Mutating a minibinder against a Chitinophaga transferase

The target is a 4'-phosphopantetheinyl transferase domain-containing protein from Chitinophaga: MPLIGNDIIDLRTAAVESNWRRPNYLSKIFTPEEQSLIKDDKTVWWLWSAKESVYKIINRATLQRRYAPLSITWFSENIFKYEGEKFFIKSEITDEFIHTIAVANPELFPQLEVCKDPTIKYYKDENGMPMIDNQPVSISHHGRYWAMVKQKIFKAILPV

The 64-residue minibinder starts as: MKPEEYKLTPEQRAEVEARYKAALDSDDYGRALTNLAMIIMDLTGVDDTFEEAQDLLRREGADQ

The predicted pose of the binder on its target:
Amino acid sequence: MPLIGNDIIDLRTAAVESNWRRPNYLSKIFTPEEQSLIKDDKTVWWLWSAKESVYKIINRATLQRRYAPLSITWFSENIFKYEGEKFFIKSEITDEFIHTIAVANPELFPQLEVCKDPTIKYYKDENGMPMIDNQPVSISHHGRYWAMVKQKIFKAILPV
Amino acid sequence: MKPEEYKLTPEQRAEVEARYKAALDSDDYGRALTNLAMIIMDLTGVDDTFEEAQDLLRREGADQ
Repeated sequence: MPLIGNDIIDLRTAAVESNWRRPNYLSKIFTPEEQSLIKDDKTVWWLWSAKESVYKIINRATLQRRYAPLSITWFSENIFKYEGEKFFIKSEITDEFIHTIAVANPELFPQLEVCKDPTIKYYKDENGMPMIDNQPVSISHHGRYWAMVKQKIFKAILPV
Repeated sequence: MKPEEYKLTPEQRAEVEARYKAALDSDDYGRALTNLAMIIMDLTGVDDTFEEAQDLLRREGADQ
């Protein structure tokens, strides 16, 4: 089963909603090593988006709904770790938004499709997890931006 | 500080519980819980982790 997570961050909304410079904010979310990487707002939100994306994979696998950002740690480059397991990310970074996608297997990246249309029909399974055609999808929404990530599906063509 | 040491008024607890229930339905659960943890810190003066904030809600709900 493919495990996919995503997070989209509207950088204008984030600047208004969050004072990450307040005392003890960074230490609740980021390890000392991760804090040493932070030179600007974009790095804060990039690290954040990666942790949220990886959390979505972990939550779908465990159904615990336990967000523990200090346990999802930057390892190197675009690799994060949780309980000894590696997770791989790709991010689209602009002056207006950051959209991060996480996978448990980097070979999944070419199989992914990004949808920015919030009117696309989907349903939630018995555990509240978003689905299309019995396949898991990952959804994120923040401020002006909405994004879904799903694996491309090949359907059999019936003879007519 | 242990989760049971948080002192919330009935009005504060109702707001925290409502925000937790909304977070369960959020597409972005981690962001919703981060905001909730910051609200709990502002209400109580206790500086705690997200894990302890989540445990506080579960424990207080079971004890209520």

All structures and binding effects here come from computational predictions of the complex, not from measurements.

What verdict would you give p.Leu24Trp, in the binder's first helix? Neutral; predicted binding is level with the template, meaning the best design so far. Leu24 rests against target Arg65 and hydrogen bonds to it through the backbone. Tryptophan still rests there but loses the bond, and its larger ring finds no new partner.

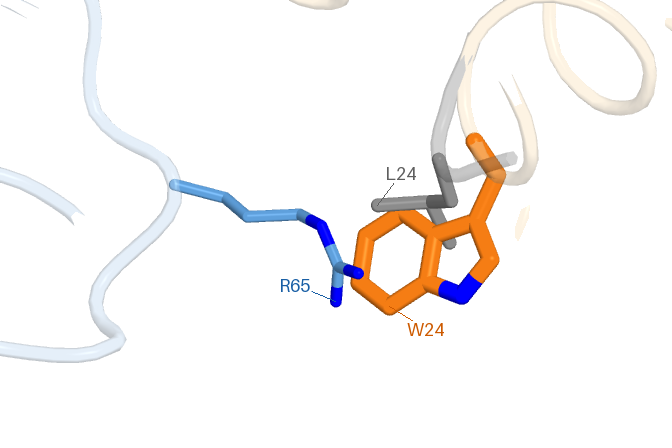
The p.Leu24Trp site beside target Arg65, with the old side chain gray, the new one orange and target residues blue. Only one of the repeated predictions is pictured each time, with dashes for its possible hydrogen bonds; a bond that most other predictions lack is treated as absent in the text.

Would the binder do better or worse after p.Thr34Ile, in its second helix? Neither, the model suggests. Threonine touches target Tyr25 and Trp48, while the more hydrophobic isoleucine keeps Trp48 and trades Tyr25 for Ile29 and Tyr67. Even with a new salt bridge from binder Asp55 to target Arg66, there is no clear gain.

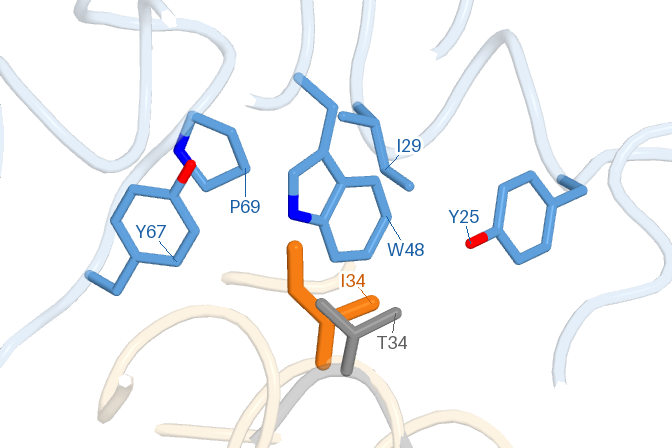
The p.Thr34Ile site among target Tyr25, Ile29, Trp48 and Tyr67.

Is binding tighter, looser or the same with p.Tyr29Lys, also in the second helix? The same, by prediction. Tyr29 lies against target Tyr55, Arg65 and Tyr67 and hydrogen bonds to Glu52 and Arg65, whereas lysine only grazes Glu52. The binder's Thr34 and Met38 pick up target Ile29, but the contacts do not readily explain why such a loss is tolerated.

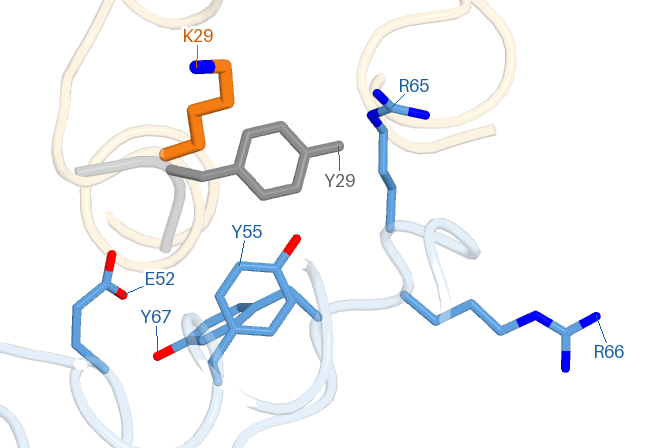
The p.Tyr29Lys site with target Glu52, Tyr55, Arg65 and Tyr67.

Is the loop variant p.Asp28Trp worth pursuing? No, it is predicted to bind worse. Although close to the target's acidic Asp7 and Glu52, the aspartate forms a salt bridge with target Lys56 and hydrogen bonds to Ser140 and the His141 backbone. With tryptophan, the binder cannot be placed reliably, probably because this polar site suits a small, charged group.

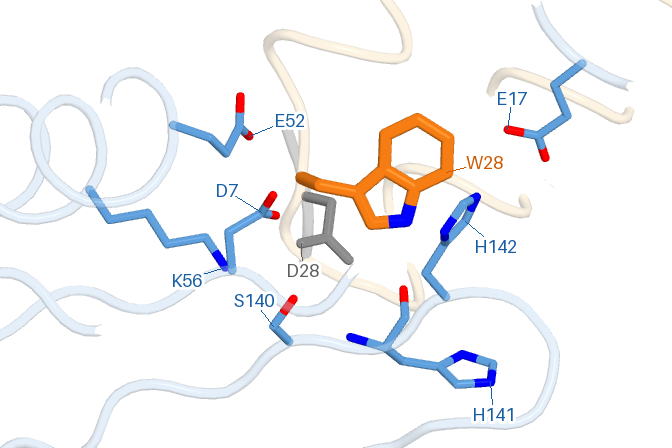
The p.Asp28Trp site with target Lys56, Ser140 and His141.

What is your verdict on p.Arg31Ala, in the second helix? Unfavourable; predicted binding goes down. Arg31 pairs its charge with target Asp7 and lies against Trp48 and His142. Alanine has neither the charge nor the reach, which may be why the modelled complex becomes uncertain.

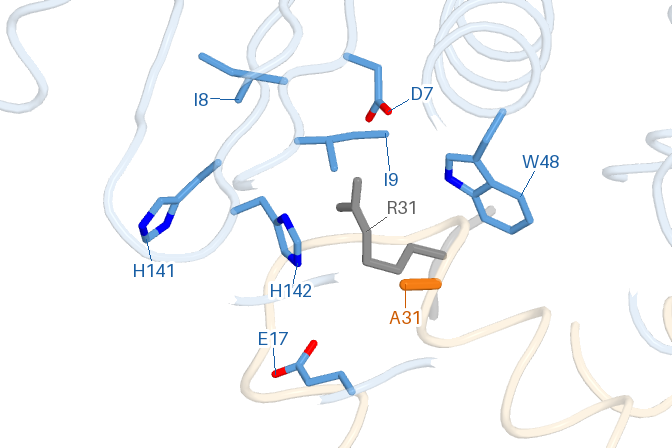
The p.Arg31Ala site with target Asp7, Trp48 and His142.

Would binding be better or worse after p.Leu24Gln? Neither, it is expected to be similar. Like leucine, glutamine touches target Arg65 and bonds to it through the backbone, so side-chain identity seems to matter little here.

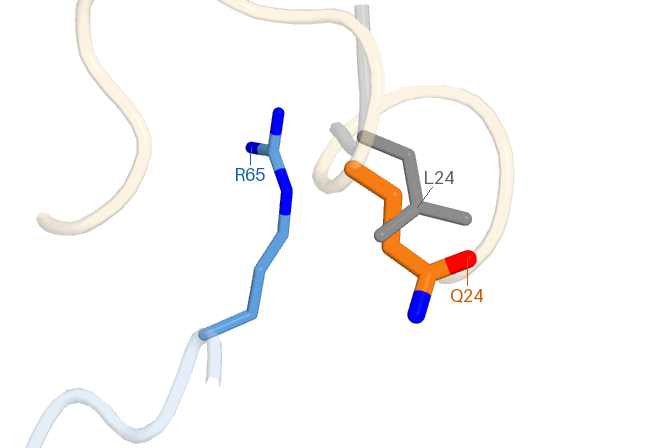
The p.Leu24Gln site beside target Arg65.

Does p.Arg31Gln make binding tighter, looser or the same? Looser, in the prediction, and no trustworthy binding arrangement emerges. Glutamine is polar and fairly long, but being neutral it cannot replace arginine's salt bridge to target Asp7.

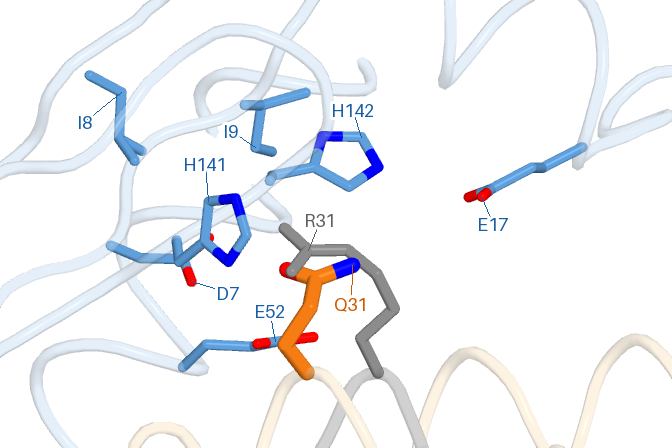
The p.Arg31Gln site with target Asp7, Glu52 and His142.

Is p.Phe50Val, in the third helix, worth pursuing? Yes, it is predicted to bind far better, and it becomes the template. Phenylalanine presses on target Lys28, Ile29, Tyr67 and Pro69, while valine only brushes this patch. Elsewhere, binder Leu33 gains contact with target Tyr67, binder Thr34 reaches target Ile29, and binder Asp55 forms a salt bridge with target Arg66. The bulky ring may have kept the helices from settling against the target.

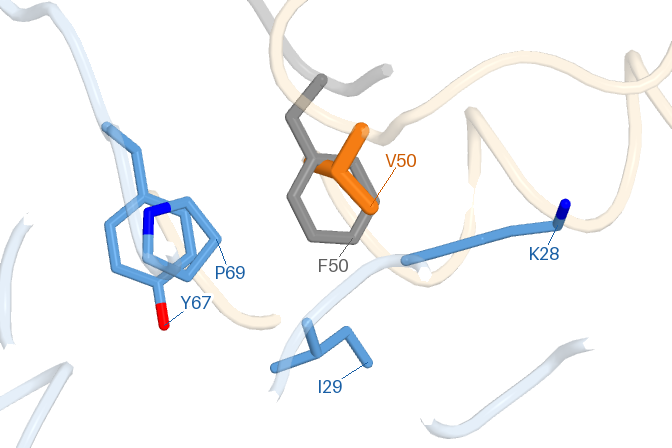
The p.Phe50Val site with target Lys28, Ile29, Tyr67 and Pro69.

How would you judge p.Met38Phe, in the second helix? Unfavourable; computed binding falls. Both side chains touch target Tyr25, Lys28 and Ile29, so the local contacts do not explain the drop. Farther away, binder Gln54 stops packing against target Arg66.

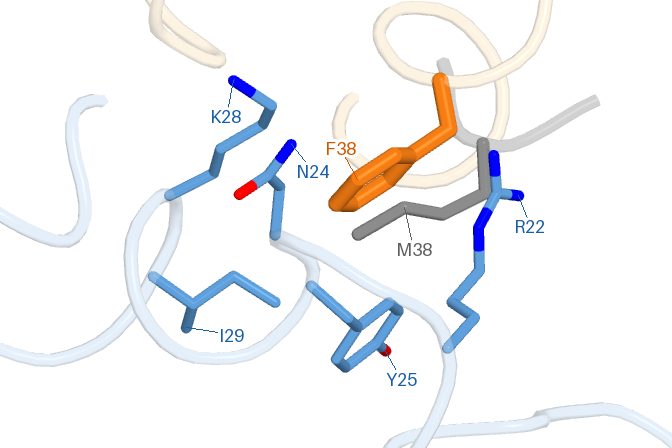
The p.Met38Phe site with target Tyr25, Lys28 and Ile29.

Would the binder fare better or worse with p.Tyr29Phe? Neither, predicted binding is similar. The ring still meets target Tyr55, Arg65 and Tyr67, and the backbone still bonds to Glu52. The hydroxyl appears dispensable, although binder Leu33 loses touch with target Tyr67.

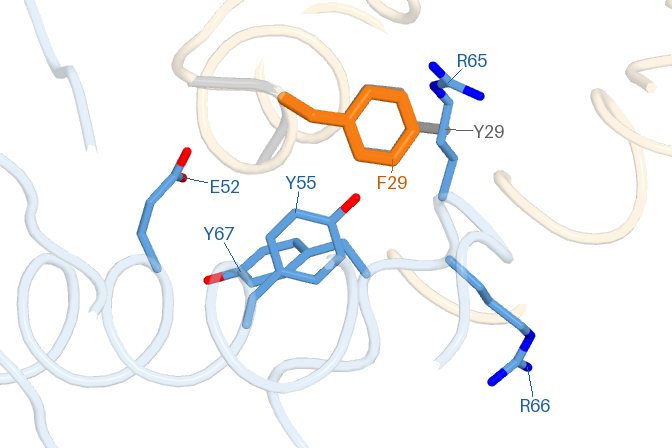
The p.Tyr29Phe site with target Glu52, Tyr55, Arg65 and Tyr67.

Tighter, looser or the same after p.Leu33Ile, in the second helix? Tighter, the model says, and the mutation joins the template. Both isomers sit against target Tyr67, so the contacts leave the gain unexplained. Branching nearer the backbone may simply fit the ring better.

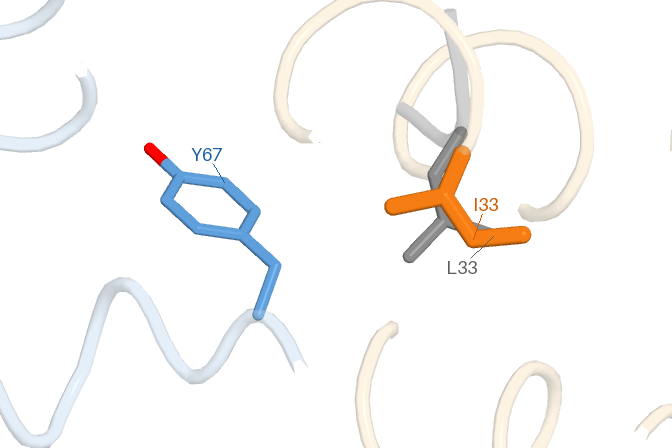
The p.Leu33Ile site beside target Tyr67.

Is p.Asp48Phe, in the loop before the third helix, worth pursuing? Yes, predicted binding improves, and the template takes it on. Either residue hydrogen bonds to target Lys28 through its backbone, and the ring adds no contact. An effect on the loop's shape or charge is possible, but the contacts reveal no cause.

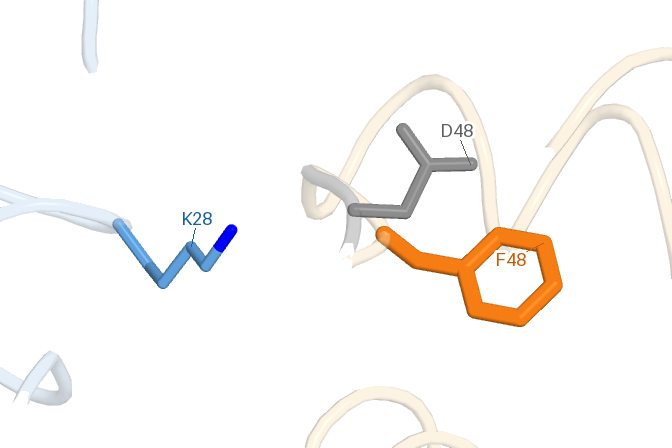
The p.Asp48Phe site beside target Lys28.

What verdict does p.Arg31Leu deserve? Unfavourable; modelled binding weakens. Leucine preserves the packing against target Trp48 and His142 and the backbone bond to Glu52. It gives up the salt bridge to target Asp7 and a hydrogen bond to the Ile8 backbone, which suggests that packing cannot stand in for arginine's charged tip.

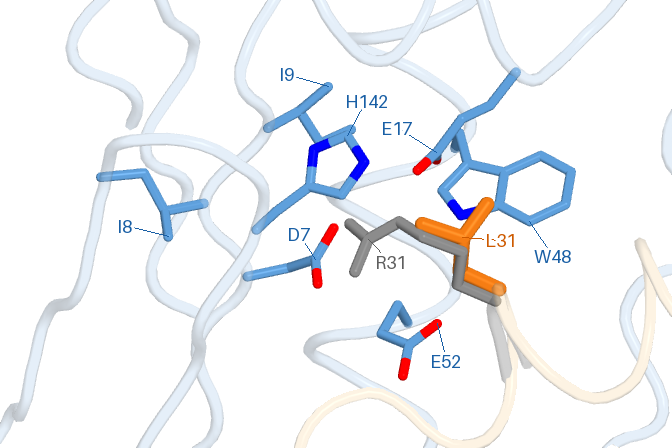
The p.Arg31Leu site with target Asp7, Ile8, Trp48 and His142.

Would binding be better or worse with p.Met38Tyr? Neither, by prediction, so methionine stays. Tyrosine keeps the contacts with target Tyr25 and Lys28, adds Ile29 and hydrogen bonds to the Tyr25 backbone, while binder Tyr29 loses its bond to target Glu52. The new bond may offset a cost of the rigid ring, something phenylalanine could not do.

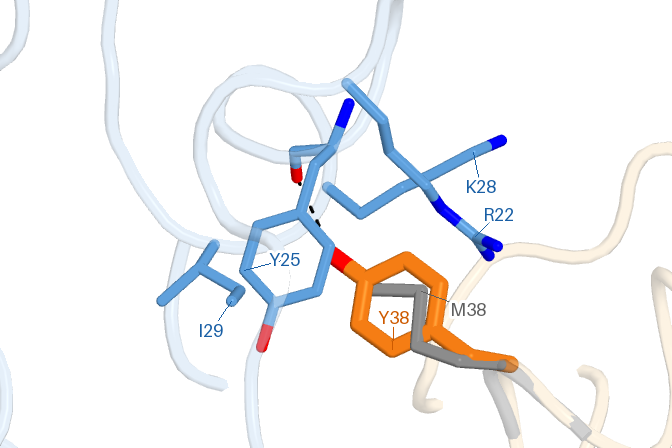
The p.Met38Tyr site with target Tyr25, Lys28 and Ile29.

Is binding tighter, looser or the same with the loop mutation p.Asp47Tyr? Looser, as computed. Aspartate forms a salt bridge with target Lys28. Tyrosine instead leans on target Asn24 and Lys28 and hydrogen bonds to Ser27, while binder Glu51 gains a salt bridge with target Arg66. The original charge pair seems to be worth more than these additions.

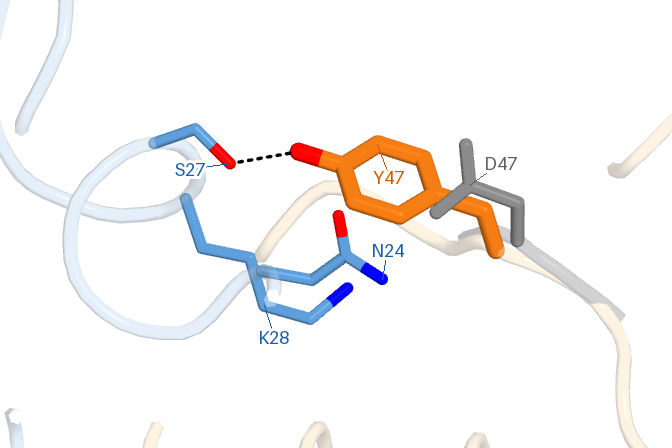
The p.Asp47Tyr site with target Asn24, Ser27 and Lys28.

Is the p.Tyr29Ile variant worth pursuing? No, it is expected to bind worse. Isoleucine still contacts target Glu52, Tyr55 and Arg65 but loses Tyr67 and the hydrogen bond to the Arg65 backbone. Lysine lost more without penalty on an earlier template, so these losses are an incomplete explanation. Isoleucine's branched shape or the changed template may matter.

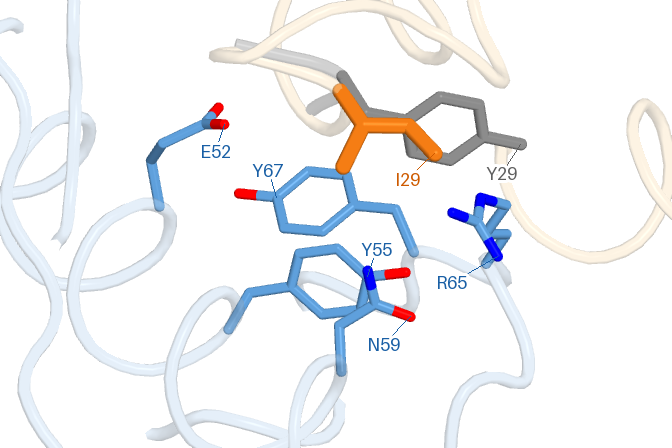
The p.Tyr29Ile site with target Glu52, Tyr55, Arg65 and Tyr67.

The best design combines p.Leu33Ile, p.Asp48Phe and p.Phe50Val, has a confidently modelled interface and is predicted to bind far better than the start: MKPEEYKLTPEQRAEVEARYKAALDSDDYGRAITNLAMIIMDLTGVDFTVEEAQDLLRREGADQ

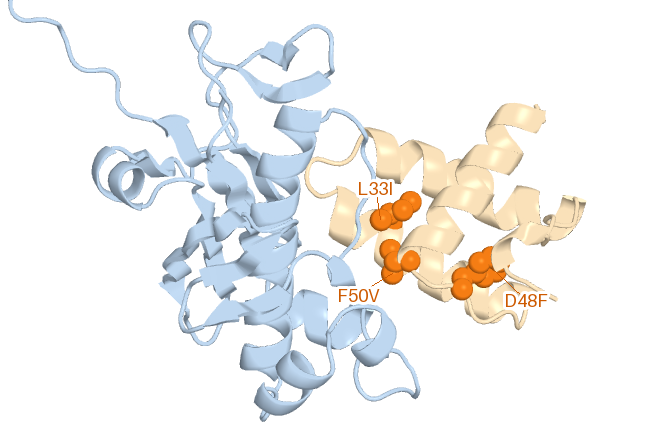
The final complex, with the target pale blue, the binder pale orange and side chains that differ from the start as orange spheres.

Against this target, the predictions favor a binder with well-placed charges: Asp28 for target Lys56 and Ser140, Arg31 for target Asp7, and Asp47 for target Lys28. Around target Tyr67 and Pro69 they favor compact hydrophobic side chains, with isoleucine at binder position 33 and especially valine at 50. Phenylalanine is preferred to aspartate at 48, for reasons that remain unclear.

Binder positions 24 and 34 tolerate the changes tried, 29 accepts tyrosine, phenylalanine or, on the starting template, lysine, and 38 takes methionine or tyrosine. The predictions argue against isoleucine at 29, phenylalanine at 38 or 50, and trading the charges at 28, 31 or 47 for neutral side chains, even ones that touch more of the target.